Student: The target is the propanediol utilization polyhedral body protein PduA: MKSLGVIETRGLVAAVQAVDAACKSAGVSCIGYRKVGSGLVSVCFEGEISAIHTAIERGVAVAALIDPQVKSLTIARPERSVVDALSTLKGRPPRAERCRAA

The starting nanobody, numbered sequentially, is: QVQLQESGGGSVQAGGSLKLSCAASGRTSYPSVWGWFRQAPGQDREFVATILLSTLTFYADSVKGRFTISRDNAKNTGYLQMNSLKPEDTAVYYCAADTRSTIDSLRNFDYWGQGTQVTVSS

Computed backbone of the complex, before any changes:
């Protein structure tokens, strides 16, 4: 069972930098992006627990240079239904044009 | 120590709606995760919904499309909007929350409420 990692940023730029740093630092896969009103962006990763910890640590460190209030969550043994739901949630990569106001 | 208190339970007719609230007190940090569970008499406690951070929501198949989980960080409160209620939704509903940045699973939360009864009559 793979572990899940989530990084939430204020702003798309921080999210893109977090994804880049996380994926370069460890063997994780980015499985989706979610944009919400008020400029919040969530990015999700799956991988082995040690890889997730490394990826989240690096992604948060890079994102924090842009968004000091970046947050993260790791779920070590997510339920199968959660993993399946994330595998069917396909966020498009954020477009350059905007985040919508809520 | 965080304390959770549910409210908003009660009795409604089938097809009705209820909104449950879960107020967190004791510490000032916002939970990273909120969850809702329910337990009918003679059954195991069952997962209903969870919200991870601000944006990721997950629901049990039996409630998808009818229930909506949400949160209000300013009020340190989680919510469960329950629409199109059915008699089989009758249960004690529990809120759960966790303040850690790493959790073991979405069934092992650090904090649990006392439960609120929801009864749906046909």

Tutor: Nothing here is measured; every structure and every effect on binding is a model's prediction.

Student: Is the binder likely to gain or lose affinity with Leu52→Arg/Arg100→Phe?

Tutor: Likely to lose a great deal, and no reliable pose emerges. Leu52, in CDR2, rests on the target's Leu73 and Ile75, while Arg100, in CDR3, only grazes Leu73. A charge on that hydrophobic patch may be costly, though either replacement could be responsible.

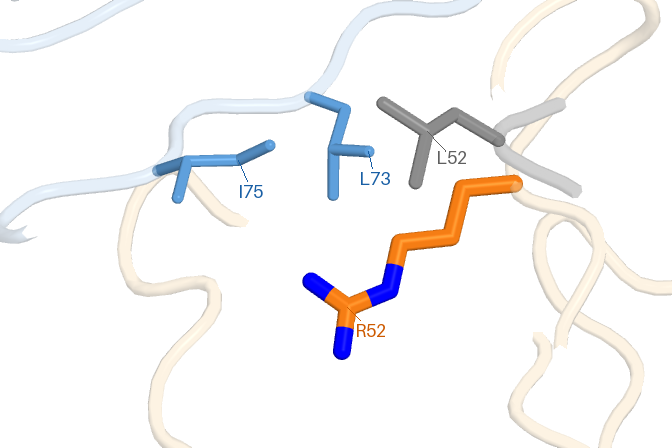
Leu52→Arg beside the target's Leu73 and Ile75, with the old side chain gray, the new one orange and target residues blue. Throughout, dashed lines are the polar contacts of just the one model drawn; the text follows the consensus of the predictions, so the two can differ.

Student: Would Ile103→Val/Leu106→Gly bind less well than the template, our best design so far?

Tutor: Yes, less well, as predicted. In CDR3, Val103 keeps isoleucine's backbone hydrogen bonds to the target's Thr74 and Ala76. Leu106 packs against target Ile75 and Val82 and bonds to Glu79, whereas glycine hardly reaches Ile75, making it the likelier cause.

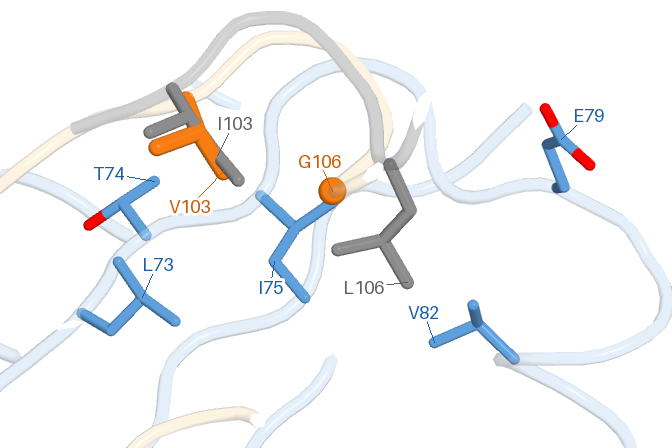
Ile103→Val/Leu106→Gly with the target's Leu73, Thr74, Ile75, Glu79 and Val82.

Student: Is Thr28→Ile/Phe58→Ile neutral for binding?

Tutor: No, it's predicted to be beneficial, and becomes the template. Position 28, in CDR1, makes no lasting contact either way. Ile58, in CDR2, covers the same helical target residues as phenylalanine: Val82, Ala85 and Leu86. The binder's Leu56 gains Leu86 while its Val33 loses Leu73, so the contacts leave the improvement unexplained.

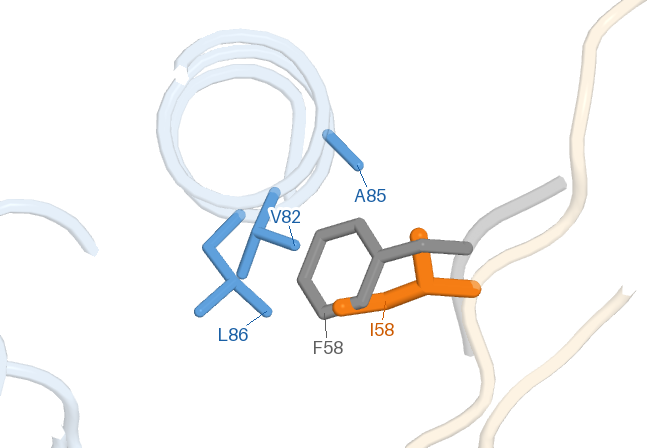
Phe58→Ile with the target's Val82, Ala85 and Leu86.

Student: Is Leu53→Tyr going to bind worse?

Tutor: Yes, worse, the model says. Leu53, in CDR2, nestles among the target's Val6, Glu8, Lys71, Ser72 and Leu73. Tyrosine adds a hydrogen bond to Ser72's backbone but loses Val6, suggesting that the ring fits this strand surface less well.

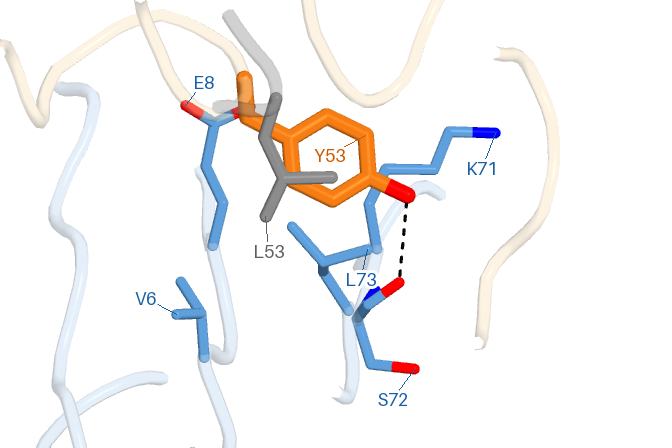
Leu53→Tyr with the target's Val6, Glu8, Lys71, Ser72 and Leu73.

Student: Were the binder to carry Ile58→Phe/Ser101→Arg, how would it fare?

Tutor: Likely on par with the template, which stays. Phenylalanine touches the same three helix residues, so isoleucine shows no clear advantage. Position 101, in CDR3, bonds to the target's Thr74 backbone to backbone, which arginine does as readily as serine.

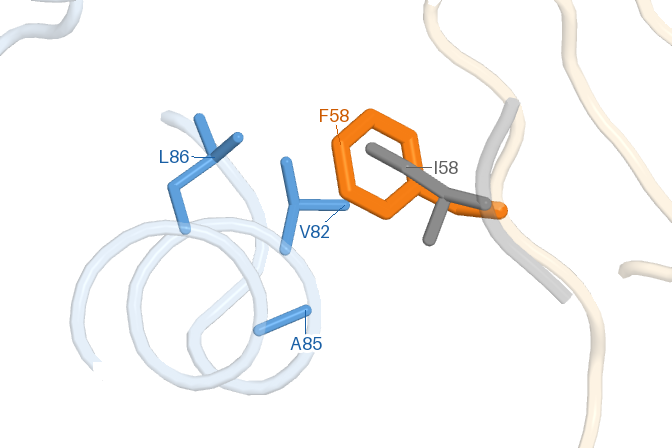
Ile58→Phe with the target's Val82, Ala85 and Leu86.

Student: What's your best estimate for Leu52→Ile/Arg100→Lys?

Tutor: It preserves binding, by this estimate, and isn't kept. Ile52 holds the target's Ile75 and trades Leu73 for Val82, still a hydrophobic partner. Lys100, like arginine, only brushes Leu73.

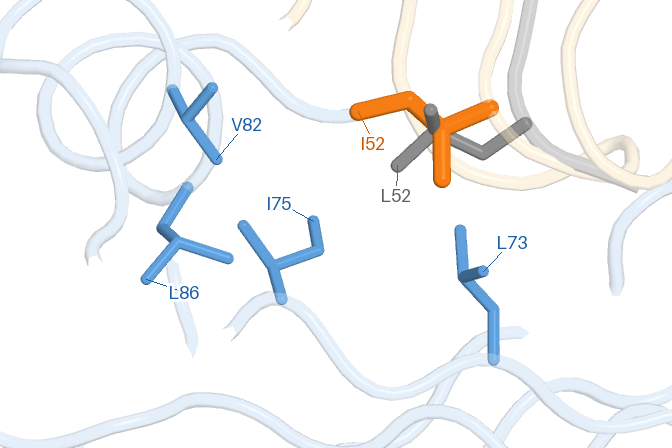
Leu52→Ile with the target's Leu73, Ile75, Val82 and Leu86.

Student: Does Ile103→Val/Asp104→Glu gain or lose affinity?

Tutor: Likely neither, so the template stands. Val103 keeps its backbone bonds and adds packing on the target's Leu73. Glu104, in CDR3, loses aspartate's backbone bond to target Ala76 but keeps the one to Arg77 and forms a salt bridge there, perhaps an even exchange.

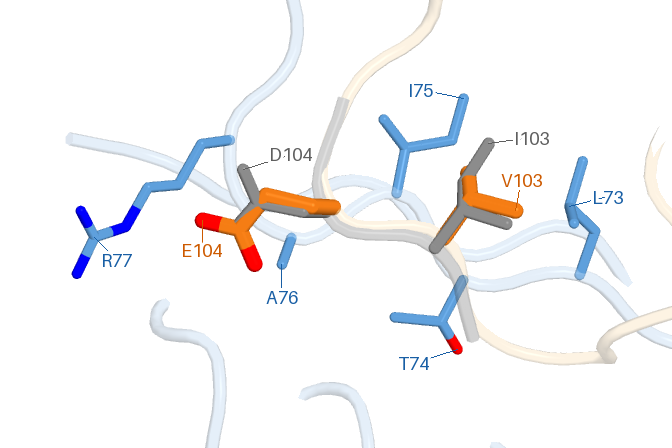
Ile103→Val/Asp104→Glu with the target's Leu73, Thr74, Ile75, Ala76 and Arg77.

Student: Would Leu52→Ile/Ile103→Val bind less well?

Tutor: No, about as well in the prediction, leaving the template unchanged. Ile52 shifts from the target's Leu73 and Ile75 to Val82, while Val103 touches both vacated residues. The patch stays covered, which may be what matters.

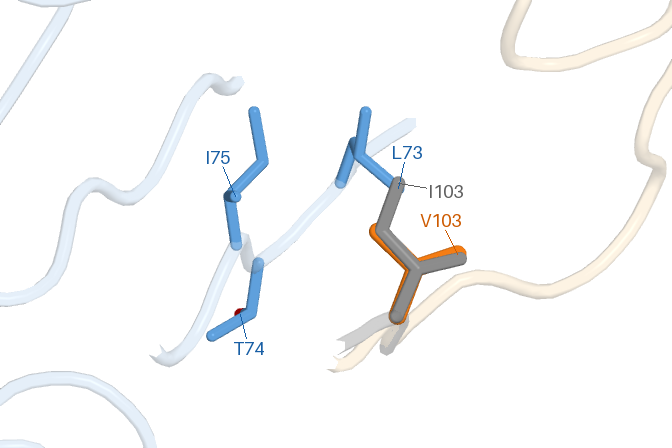
Ile103→Val with the target's Leu73, Thr74 and Ile75.

Student: Is Leu53→Gln a neutral change?

Tutor: No, it's computed to be detrimental. Glutamine bonds to the backbone of the target's Ser72 but gives up packing on Val6, Lys71 and Ser72. As with tyrosine, a hydrogen bond apparently cannot make up for leucine's nonpolar fit.

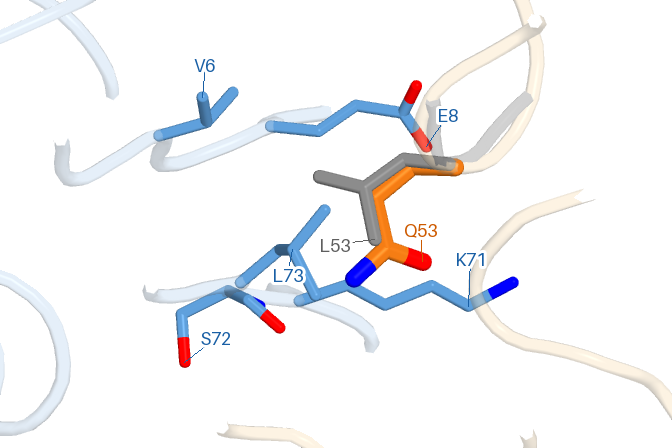
Leu53→Gln with the target's Val6, Glu8, Lys71, Ser72 and Leu73.

Student: Is Thr102→Asp going to bind worse?

Tutor: No, about equally, by prediction, and we keep threonine. This CDR3 residue leans on the target's Thr74; aspartate instead touches and hydrogen-bonds to His53. One contact seems to stand in for the other.

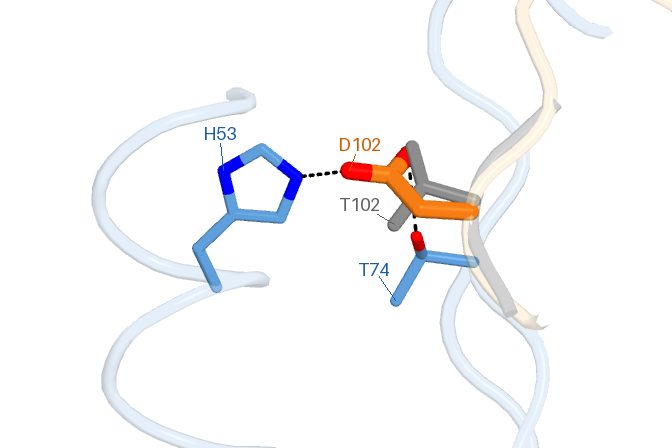
Thr102→Asp with the target's His53 and Thr74.

Student: How would a binder carrying Thr55→Phe/Ile58→Met fare?

Tutor: Likely far worse than the template. Thr55, in CDR2, sits against the target's Val36; phenylalanine moves to Arg34, Ser42 and Leu89. Met58 loses Leu86, and the binder's Leu53 and Leu56 lose Lys71 and Val6 respectively. The ring may displace the loop, but methionine could share the blame.

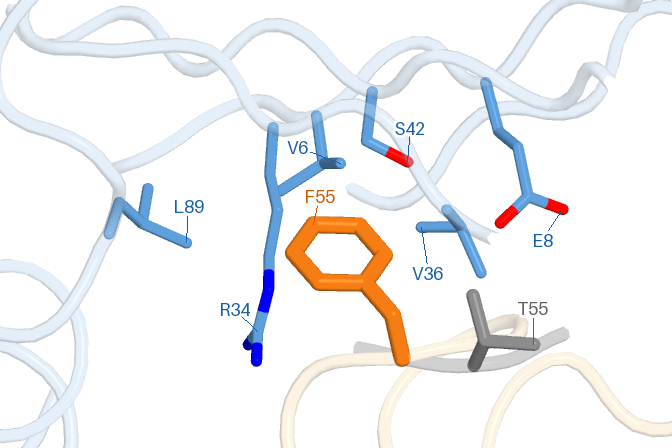
Thr55→Phe with the target's Val6, Glu8, Arg34, Val36, Ser42 and Leu89.

Student: Would you estimate that Ser54→Asp strengthens, weakens or preserves binding?

Tutor: Strengthens, by this estimate, giving a new template. Ser54, in CDR2, hydrogen-bonds to the target's Glu8 through both backbone and side chain. Aspartate keeps the backbone bond and adds a salt bridge to target Lys71, which seemingly outweighs placing two negative charges close together.

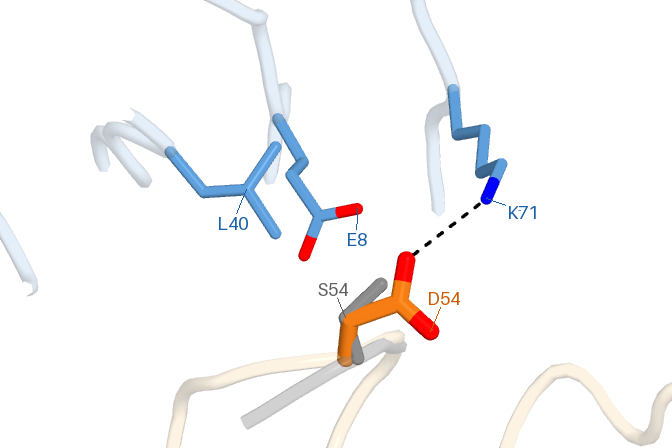
Ser54→Asp with the target's Glu8, Leu40 and Lys71.

Student: Is Ile103→Val/Asn108→Glu likely to gain or lose affinity?

Tutor: Likely neither, and it isn't carried forward. Val103 again retains the backbone bonds, and position 108, in CDR3, stays clear of the target. The binder's Arg107 gains a salt bridge to Glu79 while its Leu52 loses Ile75.

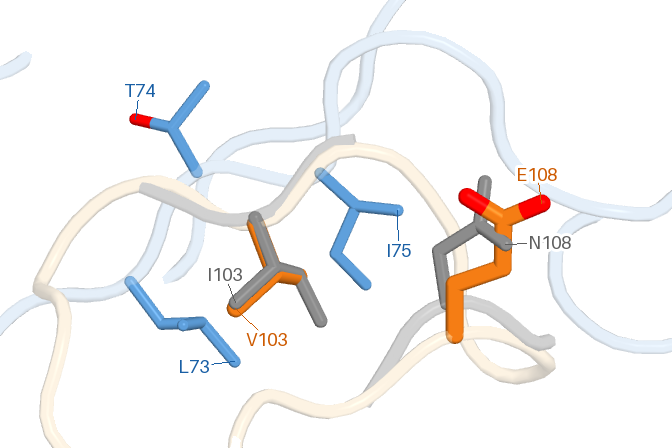
Ile103→Val/Asn108→Glu with the target's Leu73, Thr74 and Ile75.

Student: Would Pro31→Ile/Thr55→Ser bind less well?

Tutor: No, it's expected to bind better, and both replacements enter the template. Ser55 keeps the target's Val36 but exchanges threonine's contacts with Arg34, Leu40 and Ser42 for backbone and side-chain hydrogen bonds to Glu8. Those may help, though Ile31, in CDR1, could act through loop shape despite making no steady contact.

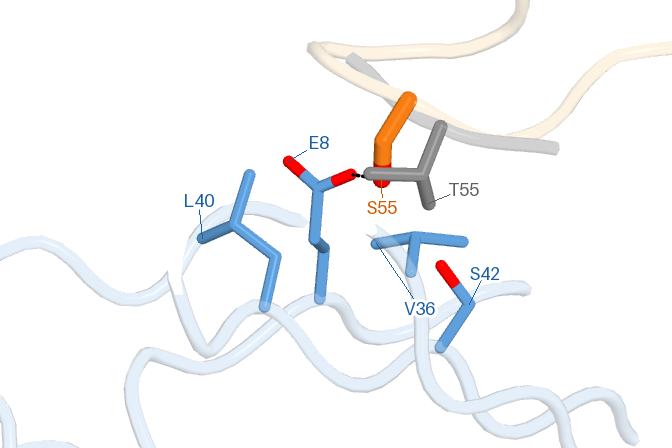
Thr55→Ser with the target's Glu8, Val36, Leu40 and Ser42.

Student: Is Leu52→Pro/Asp104→Met neutral?

Tutor: No, it's predicted to be severely detrimental, with no dependable pose. In the template, Leu52 touches the target's Leu73, and Asp104 has backbone bonds to Ala76 and Arg77 plus a salt bridge to Arg77. Proline may distort CDR2 and methionine cannot form that bridge; their effects can't be separated.

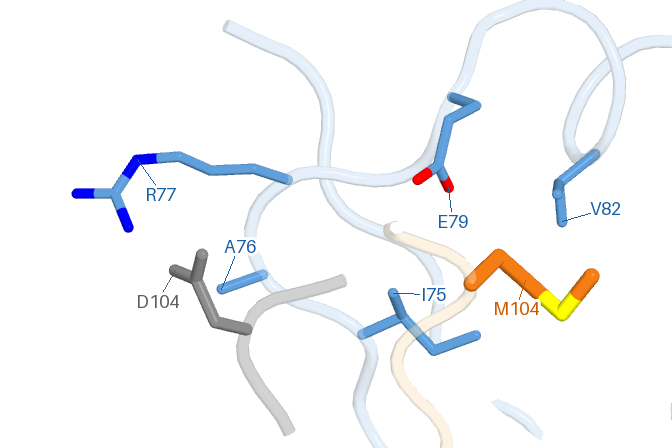
Asp104→Met, laid onto the earlier design's pose, with the target's Ile75, Ala76, Arg77, Glu79 and Val82.

Student: Is Leu53→Phe/Ile103→Val going to bind worse?

Tutor: Yes, far worse, as modelled. Both residues keep their target partners, but the binder's Asp54 loses its bridge to Lys71, and its Leu56 loses Val6 and Ser42. Since Val103 is tolerated in several other trials, I suspect the ring unsettles CDR2.

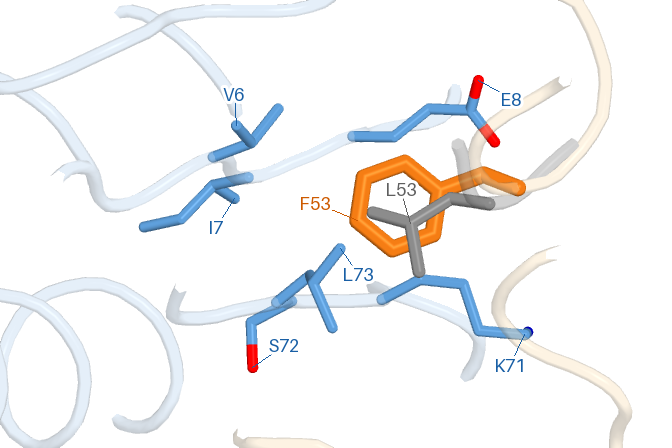
Leu53→Phe with the target's Val6, Ile7, Glu8, Lys71, Ser72 and Leu73.

Student: Were the binder to carry Ile58→Val/Ile103→Val, how would it do?

Tutor: Likely on par, so the template remains. Val58 keeps the target's Leu86 and adds Val82; Val103 loses Leu73 but holds Ile75 and its backbone bonds. Both sites appear to accept a smaller branched side chain.

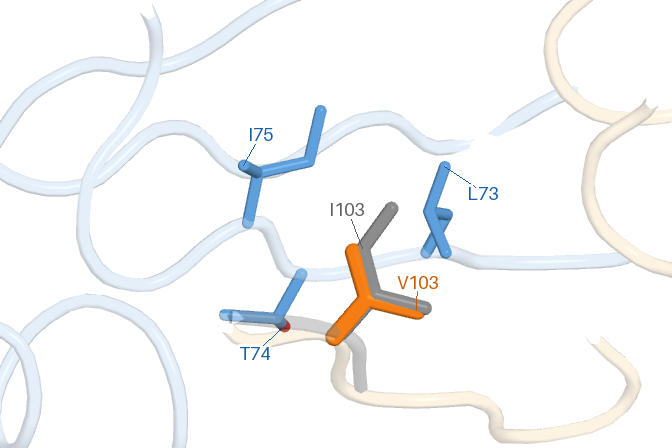
Ile103→Val with the target's Leu73, Thr74 and Ile75.

Student: Which design is best overall?

Tutor: The one carrying Thr28→Ile/Pro31→Ile/Ser54→Asp/Thr55→Ser/Phe58→Ile, predicted to bind far better than the start, with a confidently modelled interface: QVQLQESGGGSVQAGGSLKLSCAASGRISYISVWGWFRQAPGQDREFVATILLDSLTIYADSVKGRFTISRDNAKNTGYLQMNSLKPEDTAVYYCAADTRSTIDSLRNFDYWGQGTQVTVSS

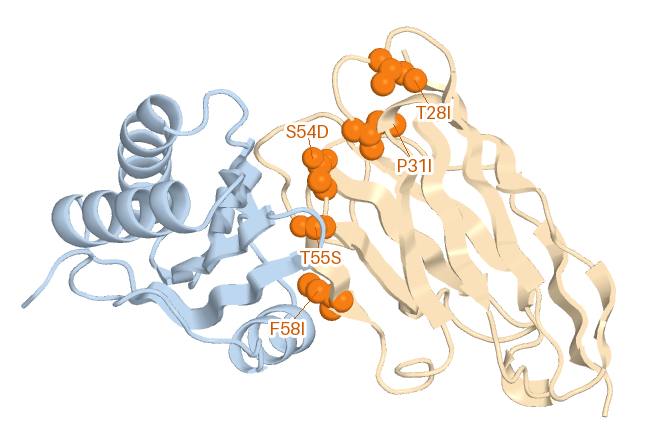
The whole final complex, with the target pale blue, the binder pale orange and side chains that differ from the start as orange spheres.

Student: What does this target want from a binder?

Tutor: The predictions favor two gripping loops. In CDR2, they prefer leucine at 53 among the target's Val6, Lys71 and Leu73, aspartate at 54 facing Lys71, and probably a small hydroxyl side chain at 55 for Glu8. Leucine or isoleucine suits 52, while Leu56 and a hydrophobic residue at 58 cover the target's Leu86.

In CDR3, they favor backbone pairing from 101, 103 and 104 to the target's Thr74, Ala76 and Arg77. That goes with isoleucine or valine at 103, an acidic residue at 104 for Arg77, and leucine at 106 against Ile75 and Val82.

They disfavor tyrosine, glutamine and probably phenylalanine at 53. Arginine or proline at 52, phenylalanine at 55, methionine at 104 and glycine at 106 also look risky, though each appears only alongside another replacement.